# Shaping an antibody against the putative nuclease ybcO

Target, ybcO from Enterobacteria phage 82: MADLRKAARGRECQVRIPGVCNGNPETSVLAHIRLTGLCGTGTKPPDLIATIACSACHDEIDRRTHFVDAGYAKECALEGMARTQVIWLKEGVIKA

Starting antibody Fv: VH: QITLKESGPTLVKPTQTLTLTCTVSGFSVTEYPVHWIRQPPGKALEWLGVISSEDDKEYNAAFMSRLTITKDNSKNQVVLTMNNMDPVDTATYYCARQELREVILDYWGQGTLVTVSS VL: DIQMTQSPSSLSASVGDRVTITCKASQDIFSDLAWYQQKPGKAPKLLIYDASTRYTGVPDRFSGSGYGTDFTFTISSLQPEDIATYFCQQIRVVPLTFGQGTKLEIK

This is the structural model for those sequences.
């Protein structure tokens, strides 16, 4: 399994929350998405259940900031994860 | 009826601090984010910043060193403070409400002209 | 920062004419674009968001289209009350940025 956390650094944000995103790839990290049933209490989701996110979008999807509705932020995070996985497949970082 | 109204001084001297108040009606500043935008005469609108319903703040980096946005929930008011005013800061200043779901500015105040001169 | 270039800067048209205004972003903003109307001495009014979705209560003669960097705002049949300045706004990234506006006058 490739190191997805390293692969996410320096990349364009895939969450792209309008009016929240800072558009600065230097702030991007692999941001994990917490979904019911994918991790136990007190454990992190797998690195596949994650998105490339700039610092502003990361704060918003983790609800450290509240500029947009929580449901909308979650929609953007799930779309970001889908786009991130397509990037990984296209670049051979992961294999289907 | 949803309204926003900007109030404060219309004339400010260079180096002074500008304080503008946005008083809102028909919604609560604890429910909706409020933005500040300005328009210099004959120029494009410039976004200054936003304060969220939960007091998160984001500022335009061009103004960040001298700009503060705060709010008073009990008065249903949002306050813009801008230090060290200069004649280039002469503009009409607007506050605007952000829609609940996403960042779109659905209601604006009428604006207030602030002139910075000696 | 994303620069928004709007054209034309001013426009004269007759009642009933089709009016087209364009806005170009310096970077891909997908569909994260809004259009506003501002009449002299009045607050700006939101007309279009998400590039093509009309805001509540906006007459259907107003429309928007585009994706990526090139966007178009259209008034299908100009009415006398449409005299105003129109401007676009990108909401893709902070800082939010605006076009310089298009002043629309009736001949």
């Amino acid at each position: 399994m490739a190191d997805l956390r390293k692969a996410a650094r320096g990349r364009e944000c895939q969450v792209r929350i309008p009016g929240v995103c800072n558009g600065n790839p230097e702030t991007s990290v692999l941001a994990h998405i917490r979904l019911t049933g994918l991790c136990g209490t007190g454990t992190k989701p797998p690195d596949l259940i994650a998105t490339i996110a700039c610092s502003a979008c990361h704060d918003e999807i983790d609800r450290r900031t509240h500029f947009v509705d929580a449901g909308y932020a979650k929609e953007c995070a799930l779309e970001g994860m889908a786009r991130t996985q397509v990037i990984w497949l296209k670049e051979g970082v992961i294999k289907a | 009826q949803i309204t926003l109204k900007e109030s404060g001084p219309t004339l400010v001297k260079p180096t002074q601090t500008l304080t503008l108040t946005c008083t809102v009606s028909g919604f609560s500043v604890t429910e909706y984010p409020v933005h500040w935008i300005r328009q210099p005469p004959g120029k494009a609108l410039e976004w200054l910043g936003v304060i969220s319903s939960e007091d998160d703040k984001e500022y335009n980096a061009a103004f960040m060193s001298r700009l503060t946005i705060t709010k008073d929930n009990s008065k249903n008011q949002v306050v813009l403070t801008m230090n060290n005013m200069d004649p280039v800061d002469t503009a009409t200043y607007y506050c605007a409400r952000q829609e609940l779901r996403e960042v779109i500015l659905d209601y604006w105040g009428q604006g207030t002209l602030v002139t910075v001169s000696s | 920062d994303i620069q928004m270039t709007q054209s034309p800067s001013s426009l004269s048209a007759s009642v009933g004419d089709r009016v087209t205004i364009t806005c170009k972003a310096s970077q891909d903003i997908f569909s994260d674009l809004a259009w506003y109307q501002q009449k002299p001495g009045k607050a700006p009014k939101l007309l279009i968001y998400d590039a093509s979705t009309r805001y509540t209560g906006v007459p259907d003669r107003f429309s928007g289209s585009g994706y990526g960097t090139d966007f178009t705002f259209t008034i299908s049949s100009l009415q006398p009350e449409d005299i105003a300045t129109y401007f676009c706004q990108q909401i893709r990234v902070v800082p939010l940025t605006f076009g310089q506006g298009t002043k629309l006058e009736i001949k």

The site is mostly loops. The heavy chain surrounds target H66 and F67 and reaches D69 and the helical Y72 and E75. The light chain follows the target loop from R16 to N22. Numbering is sequential along each chain.

All structures, and all verdicts on binding, are computed rather than measured. Each variant is compared with the parent sequence, the best design so far.

## Variant 1

What does heavy-chain E58->W + R101->N + light-chain V93->N do?

Prediction: Computed binding goes down sharply. The original residues, in CDR-H2, H3 and L3, contact target F67, D69/Y72/E75 and C21/N22 respectively. The variant cannot be placed reliably, so the cause is unclear.

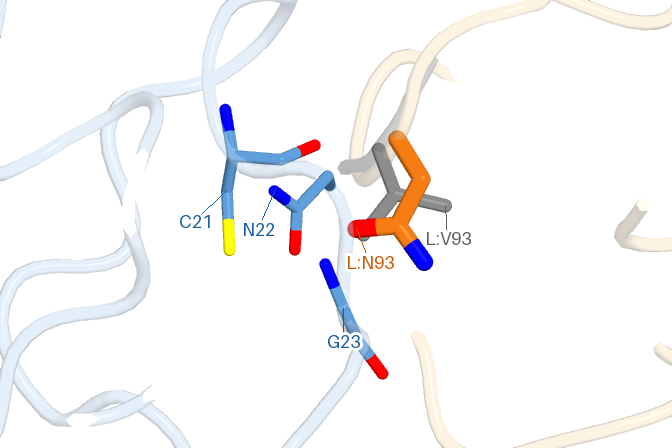
Light-chain V93->N beside target C21, N22 and G23, with the old side chain gray, the new orange and the target blue. Dashes in these pictures mark polar contacts in a single prediction; only those that persist from model to model count as bonds in the text.

## Variant 2

How does heavy-chain S52->V + E58->W fare?

Prediction: It ranks far worse. In CDR-H2, tryptophan packs against target T65 and F67, but valine only grazes F67, and heavy-chain D56 loses its packing against both. Added bulk may disturb this cluster.

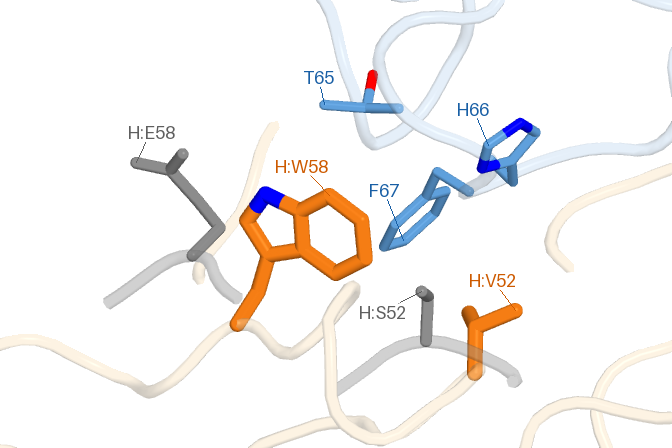
Heavy-chain S52->V + E58->W near target T65, H66 and F67.

## Variant 3

What follows from heavy-chain E54->H + R101->S + light-chain L96->G?

Prediction: Predicted affinity decreases. Histidine keeps the packing against target H66 but loses the hydrogen bond. Serine hydrogen-bonds to target D69, giving up Y72 packing and the E75 salt bridge. Glycine removes CDR-L3's faint contact from position 96 to target G19. Any of these losses could contribute.

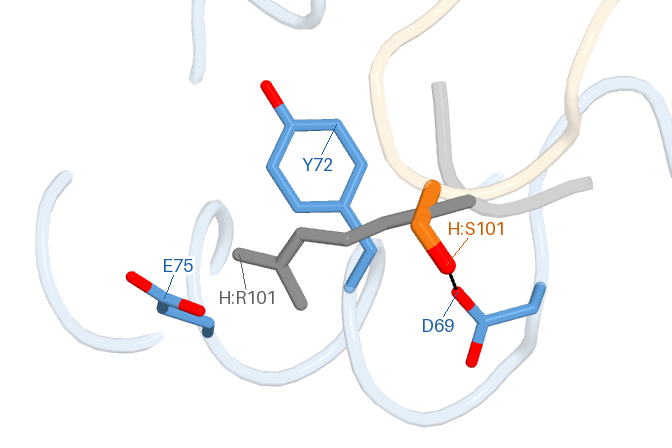
Heavy-chain R101->S near target D69, Y72 and E75.

## Variant 4

What about heavy-chain E102->K + light-chain V94->T?

Prediction: Computed binding goes up, and both replacements are carried forward. In CDR-H3, lysine still rests against target Y72. In CDR-L3, threonine keeps the backbone hydrogen bond to target C21 but loses G19 packing. Lysine may better suit the acidic target D69 and E75, though neither replacement is tested alone.

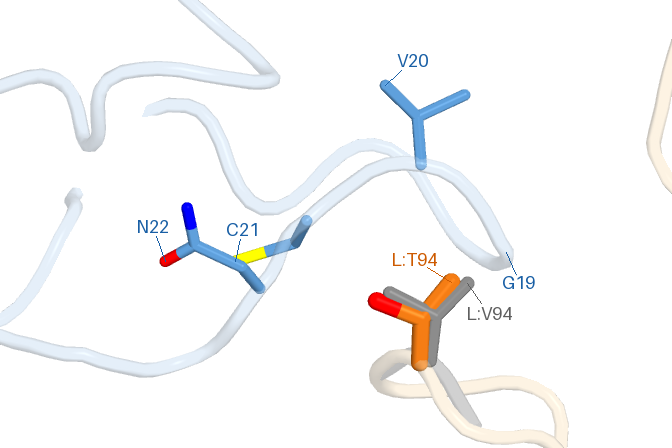
Light-chain V94->T along target G19 to N22.

## Variant 5

How does heavy-chain R101->L + K102->R + light-chain F30->S compare?

Prediction: It ranks about level, so the parent sequence stays. Leucine keeps the backbone bond to target D69 and packs there, losing Y72 and E75, while the new arginine retains Y72 contact. Serine in CDR-L1 lets go of target R16. The E75 salt bridge seems dispensable in this combination.

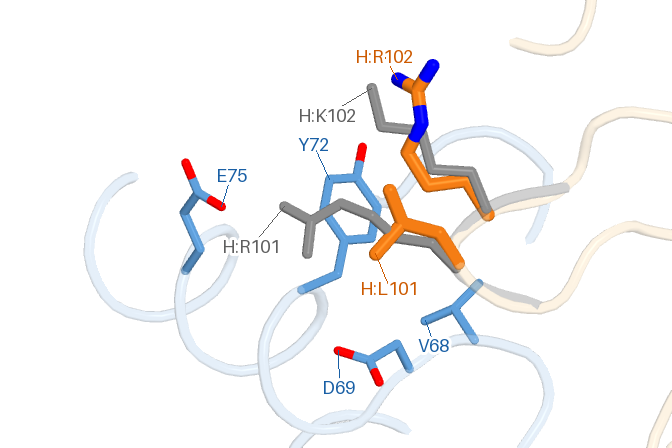
Heavy-chain R101->L + K102->R near target V68, D69, Y72 and E75.

## Variant 6

What happens with heavy-chain E54->L + light-chain T94->I?

Prediction: Predicted affinity holds steady, and neither is kept. Leucine lies against target H66 without a hydrogen bond, while heavy-chain D56 gains one, possibly compensating. Isoleucine keeps the backbone bond to target C21 and adds G19 and N22 packing.

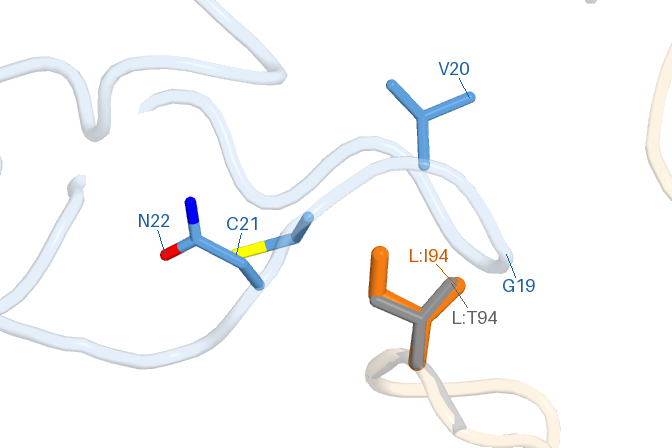
Light-chain T94->I along target G19 to N22.

## Variant 7

What comes of heavy-chain L100->Y + light-chain I91->Y + L96->S?

Prediction: The predicted effect is strongly negative. In CDR-H3, Y100 gains a backbone bond to target D69 as heavy-chain R101 loses its own. In CDR-L3, Y91 preserves contacts with target P18 and G19, while S96 loses its faint G19 contact. Such size changes may strain the antibody loops.

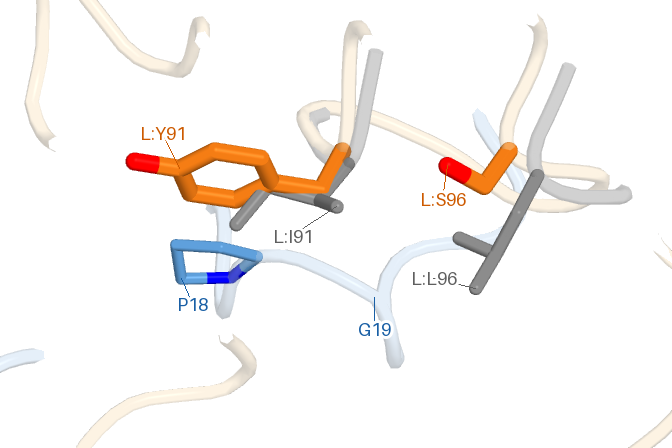
Light-chain I91->Y + L96->S near target P18 and G19.

## Variant 8

Where does heavy-chain E58->R + K102->I + light-chain V93->I rank?

Prediction: Roughly even with the parent sequence, which remains. Arginine keeps packing against target F67 and hydrogen-bonds to the V20 backbone. Heavy-chain I102 still meets target Y72, and light-chain I93 extends from target C21 and N22 to G23. Extra contacts need not improve the ranking.

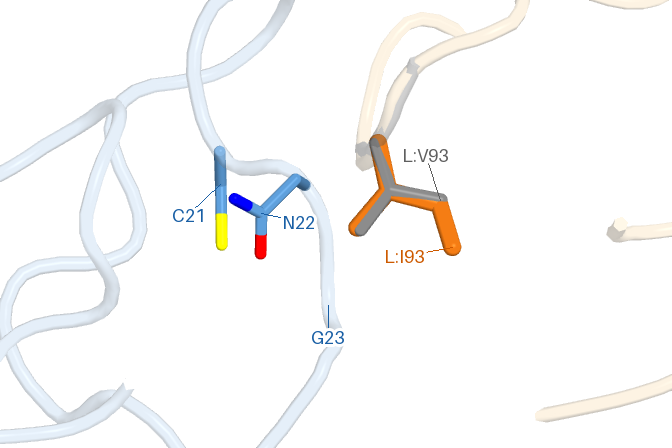
Light-chain V93->I beside target C21, N22 and G23.

## Variant 9

What does heavy-chain E58->R + light-chain D32->N + V93->Y do?

Prediction: Computed binding hardly moves, and nothing is adopted. Arginine preserves contact with target F67, as CDR-L1's asparagine does with P18. Tyrosine additionally reaches target G23, but CDR-H3 loses a backbone bond to D69, so gains and losses may cancel.

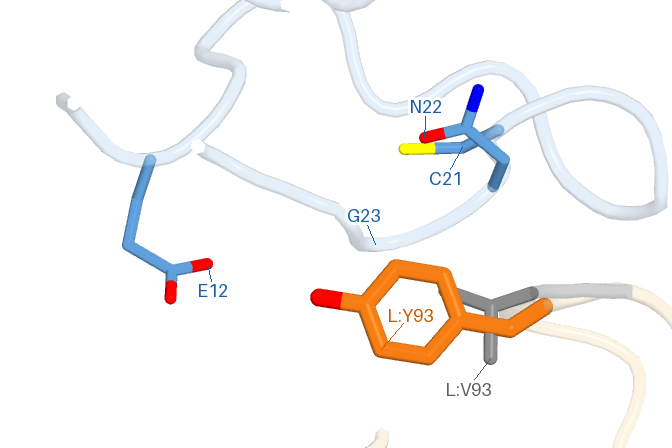
Light-chain V93->Y near target E12, C21, N22 and G23.

## Variant 10

How does heavy-chain E99->T fare?

Prediction: It ranks slightly better and joins the parent sequence. Neither residue at this CDR-H3 position steadily touches the target. Light-chain R92 gains a hydrogen bond to the target R16 backbone, but direct contacts at the replaced position explain nothing.

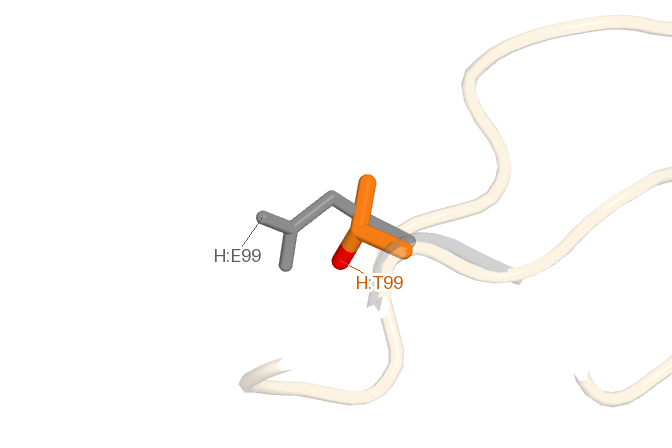
Heavy-chain E99->T, with no target residue close enough to draw.

## Variant 11

What about light-chain L96->T?

Prediction: It is expected to reduce affinity. Leucine only brushes target G19, and threonine makes no lasting contact. Elsewhere, salt bridges form, but hydrogen bonds to the target D69 and R16 backbones disappear. Leucine may support the antibody loops, consistent with the poorer variants carrying glycine or serine here.

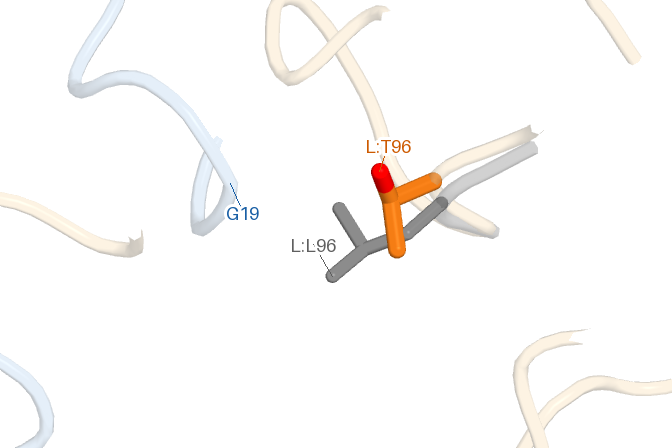
Light-chain L96->T near target G19.

## Variant 12

What happens with light-chain V93->A?

Prediction: Computed binding goes down. Valine packs against target C21 and N22, which alanine scarcely reaches. Since isoleucine and tyrosine are tolerated in combinations, this position probably needs enough nonpolar bulk to meet the loop.

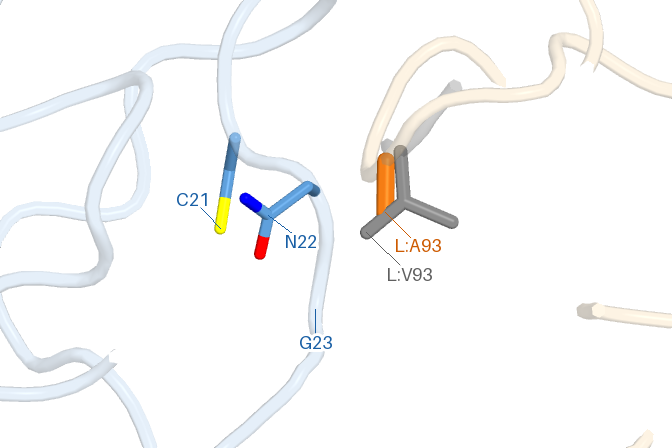
Light-chain V93->A beside target C21, N22 and G23.

## Variant 13

How does heavy-chain K102->I + light-chain R92->F + T94->R compare?

Prediction: It ranks worse. Isoleucine maintains contact with target Y72. In CDR-L3, phenylalanine lies against target R16 but loses the hydrogen bond to its backbone. The new arginine bonds to the target G19 and V20 backbones and touches F67, perhaps too little return for burying a charge.

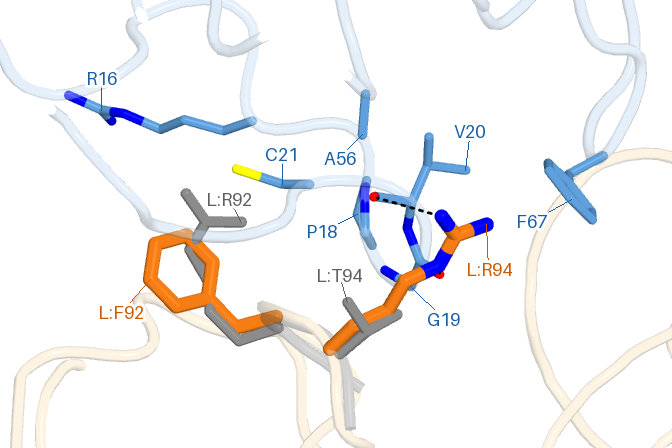
Light-chain R92->F + T94->R near target R16, G19, V20 and F67.

## Variant 14

What follows from heavy-chain R101->K + light-chain R92->L?

Prediction: Predicted affinity decreases steeply. Lysine keeps the charge, yet trades arginine's contacts with target D69, Y72 and E75 for a hydrogen bond from its backbone to Y72. Leucine leaves target R16 and forms a backbone bond with G19. Disturbing both patches together may explain the drop.

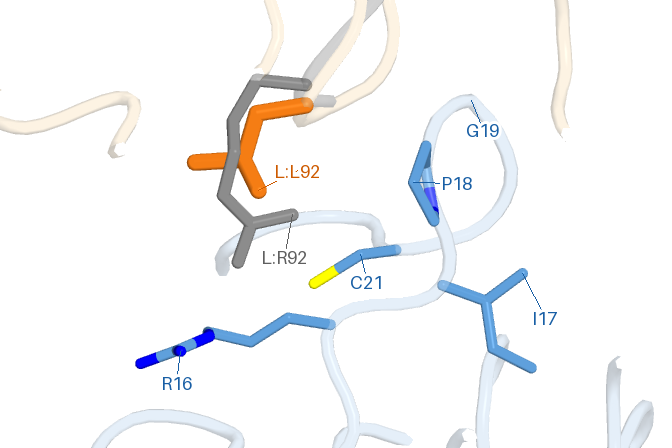
Light-chain R92->L near target R16, P18 and G19.

## Variant 15

What comes of heavy-chain E54->K + E58->R + light-chain D32->N?

Prediction: Predicted affinity increases, and all three enter the parent sequence. Lysine packs against target H66 without glutamate's hydrogen bond. Arginine retains target F67 and adds a salt bridge to D59, while asparagine stays on P18. Shedding negative charge plausibly helps, but arginine also appears in neutral variants 8 and 9, so it cannot take sole credit.

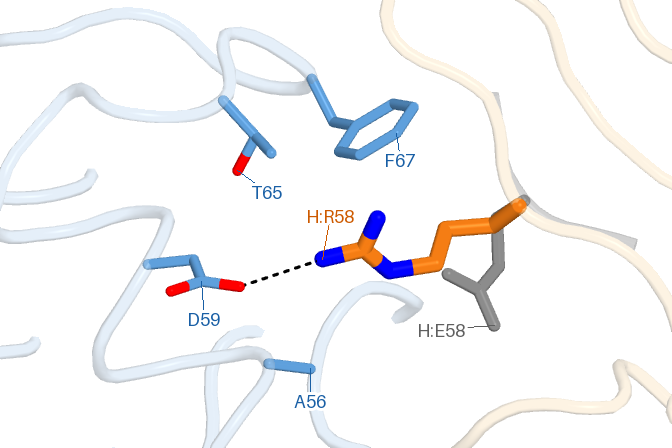
Heavy-chain E58->R near target A56, D59, T65 and F67.

## Variant 16

What does heavy-chain V103->P + light-chain T94->R do?

Prediction: The predicted effect is slightly negative. In CDR-H3, proline exchanges target G19 for P18, V68 and Y72. Arginine again reaches target G19, V20 and F67. Losing the salt bridge to target D59 and hydrogen bonds to H66 and D69 may outweigh these additions.

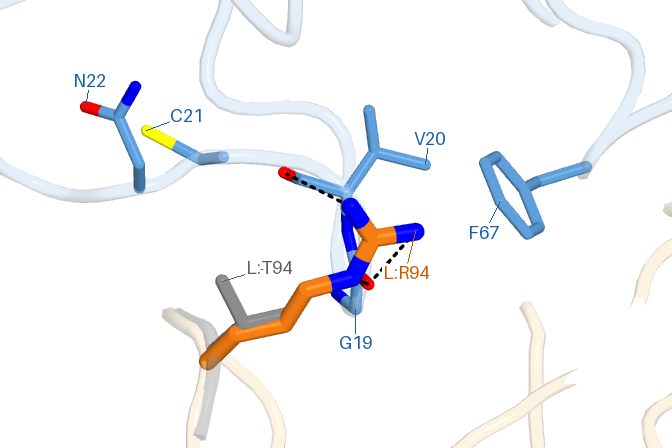
Light-chain T94->R near target G19, V20, C21 and F67.

## Variant 17

How does heavy-chain V50->M + light-chain N32->E fare?

Prediction: Computed binding goes down. Packing against target F67 and P18 persists, but heavy-chain R58 loses its salt bridge to target D59, and heavy-chain L100 its backbone bond to target D69. Methionine may crowd CDR-H2, or the restored negative charge may be unfavorable.

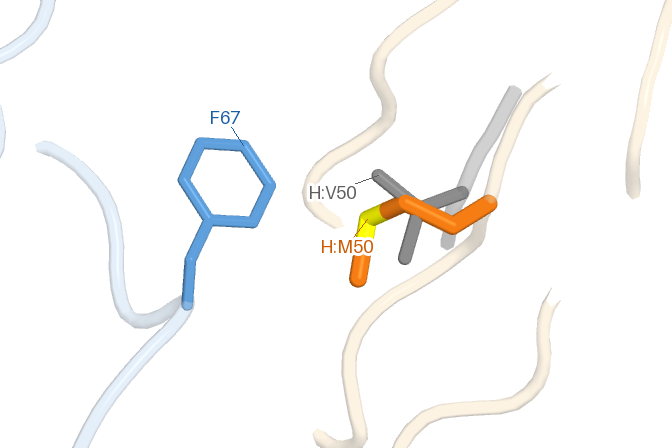
Heavy-chain V50->M beside target F67.

## The resulting design

Variant 15 is best overall and ranks far better than the start. It carries heavy-chain E54->K + E58->R + E99->T + E102->K and light-chain D32->N + V94->T.

Final sequence: VH: QITLKESGPTLVKPTQTLTLTCTVSGFSVTEYPVHWIRQPPGKALEWLGVISSKDDKRYNAAFMSRLTITKDNSKNQVVLTMNNMDPVDTATYYCARQTLRKVILDYWGQGTLVTVSS VL: DIQMTQSPSSLSASVGDRVTITCKASQDIFSNLAWYQQKPGKAPKLLIYDASTRYTGVPDRFSGSGYGTDFTFTISSLQPEDIATYFCQQIRVTPLTFGQGTKLEIK

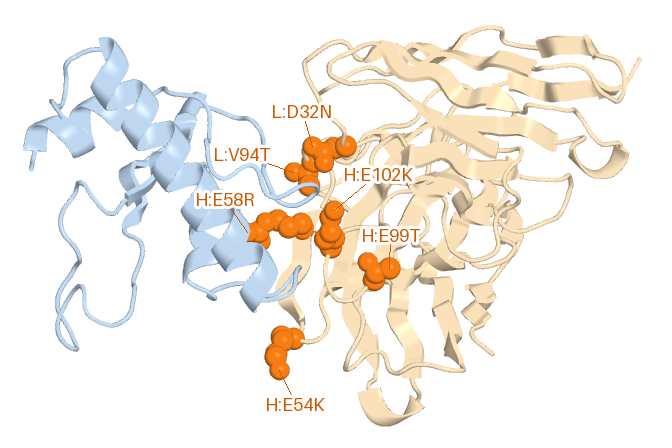
The final complex, target pale blue and antibody pale orange, with replaced side chains as orange spheres.

## What this target wants

Around target F67, the predictions favor compact heavy-chain V50 and S52, with heavy-chain D56 and Q98 hydrogen-bonding to the target backbone. They also favor a less acidic antibody, since five of the six retained replacements remove a negative charge. Long, basic heavy-chain residues fit well: K54 against target H66, R58 reaching target D59, R101 spanning target D69 to E75, and K102 against target Y72.

Along the target's R16 to N22 loop, the preferred light chain has neutral N32, backbone hydrogen bonds from I91 and T94, arginine at 92, at least valine's bulk at 93, and leucine at 96.

The predictions argue most directly against shrinking light-chain V93 or L96. On evidence from combined replacements only, they also discourage extra hydrophobic bulk around target F67, arginine at light-chain 94, and asparagine, serine or lysine at heavy-chain 101.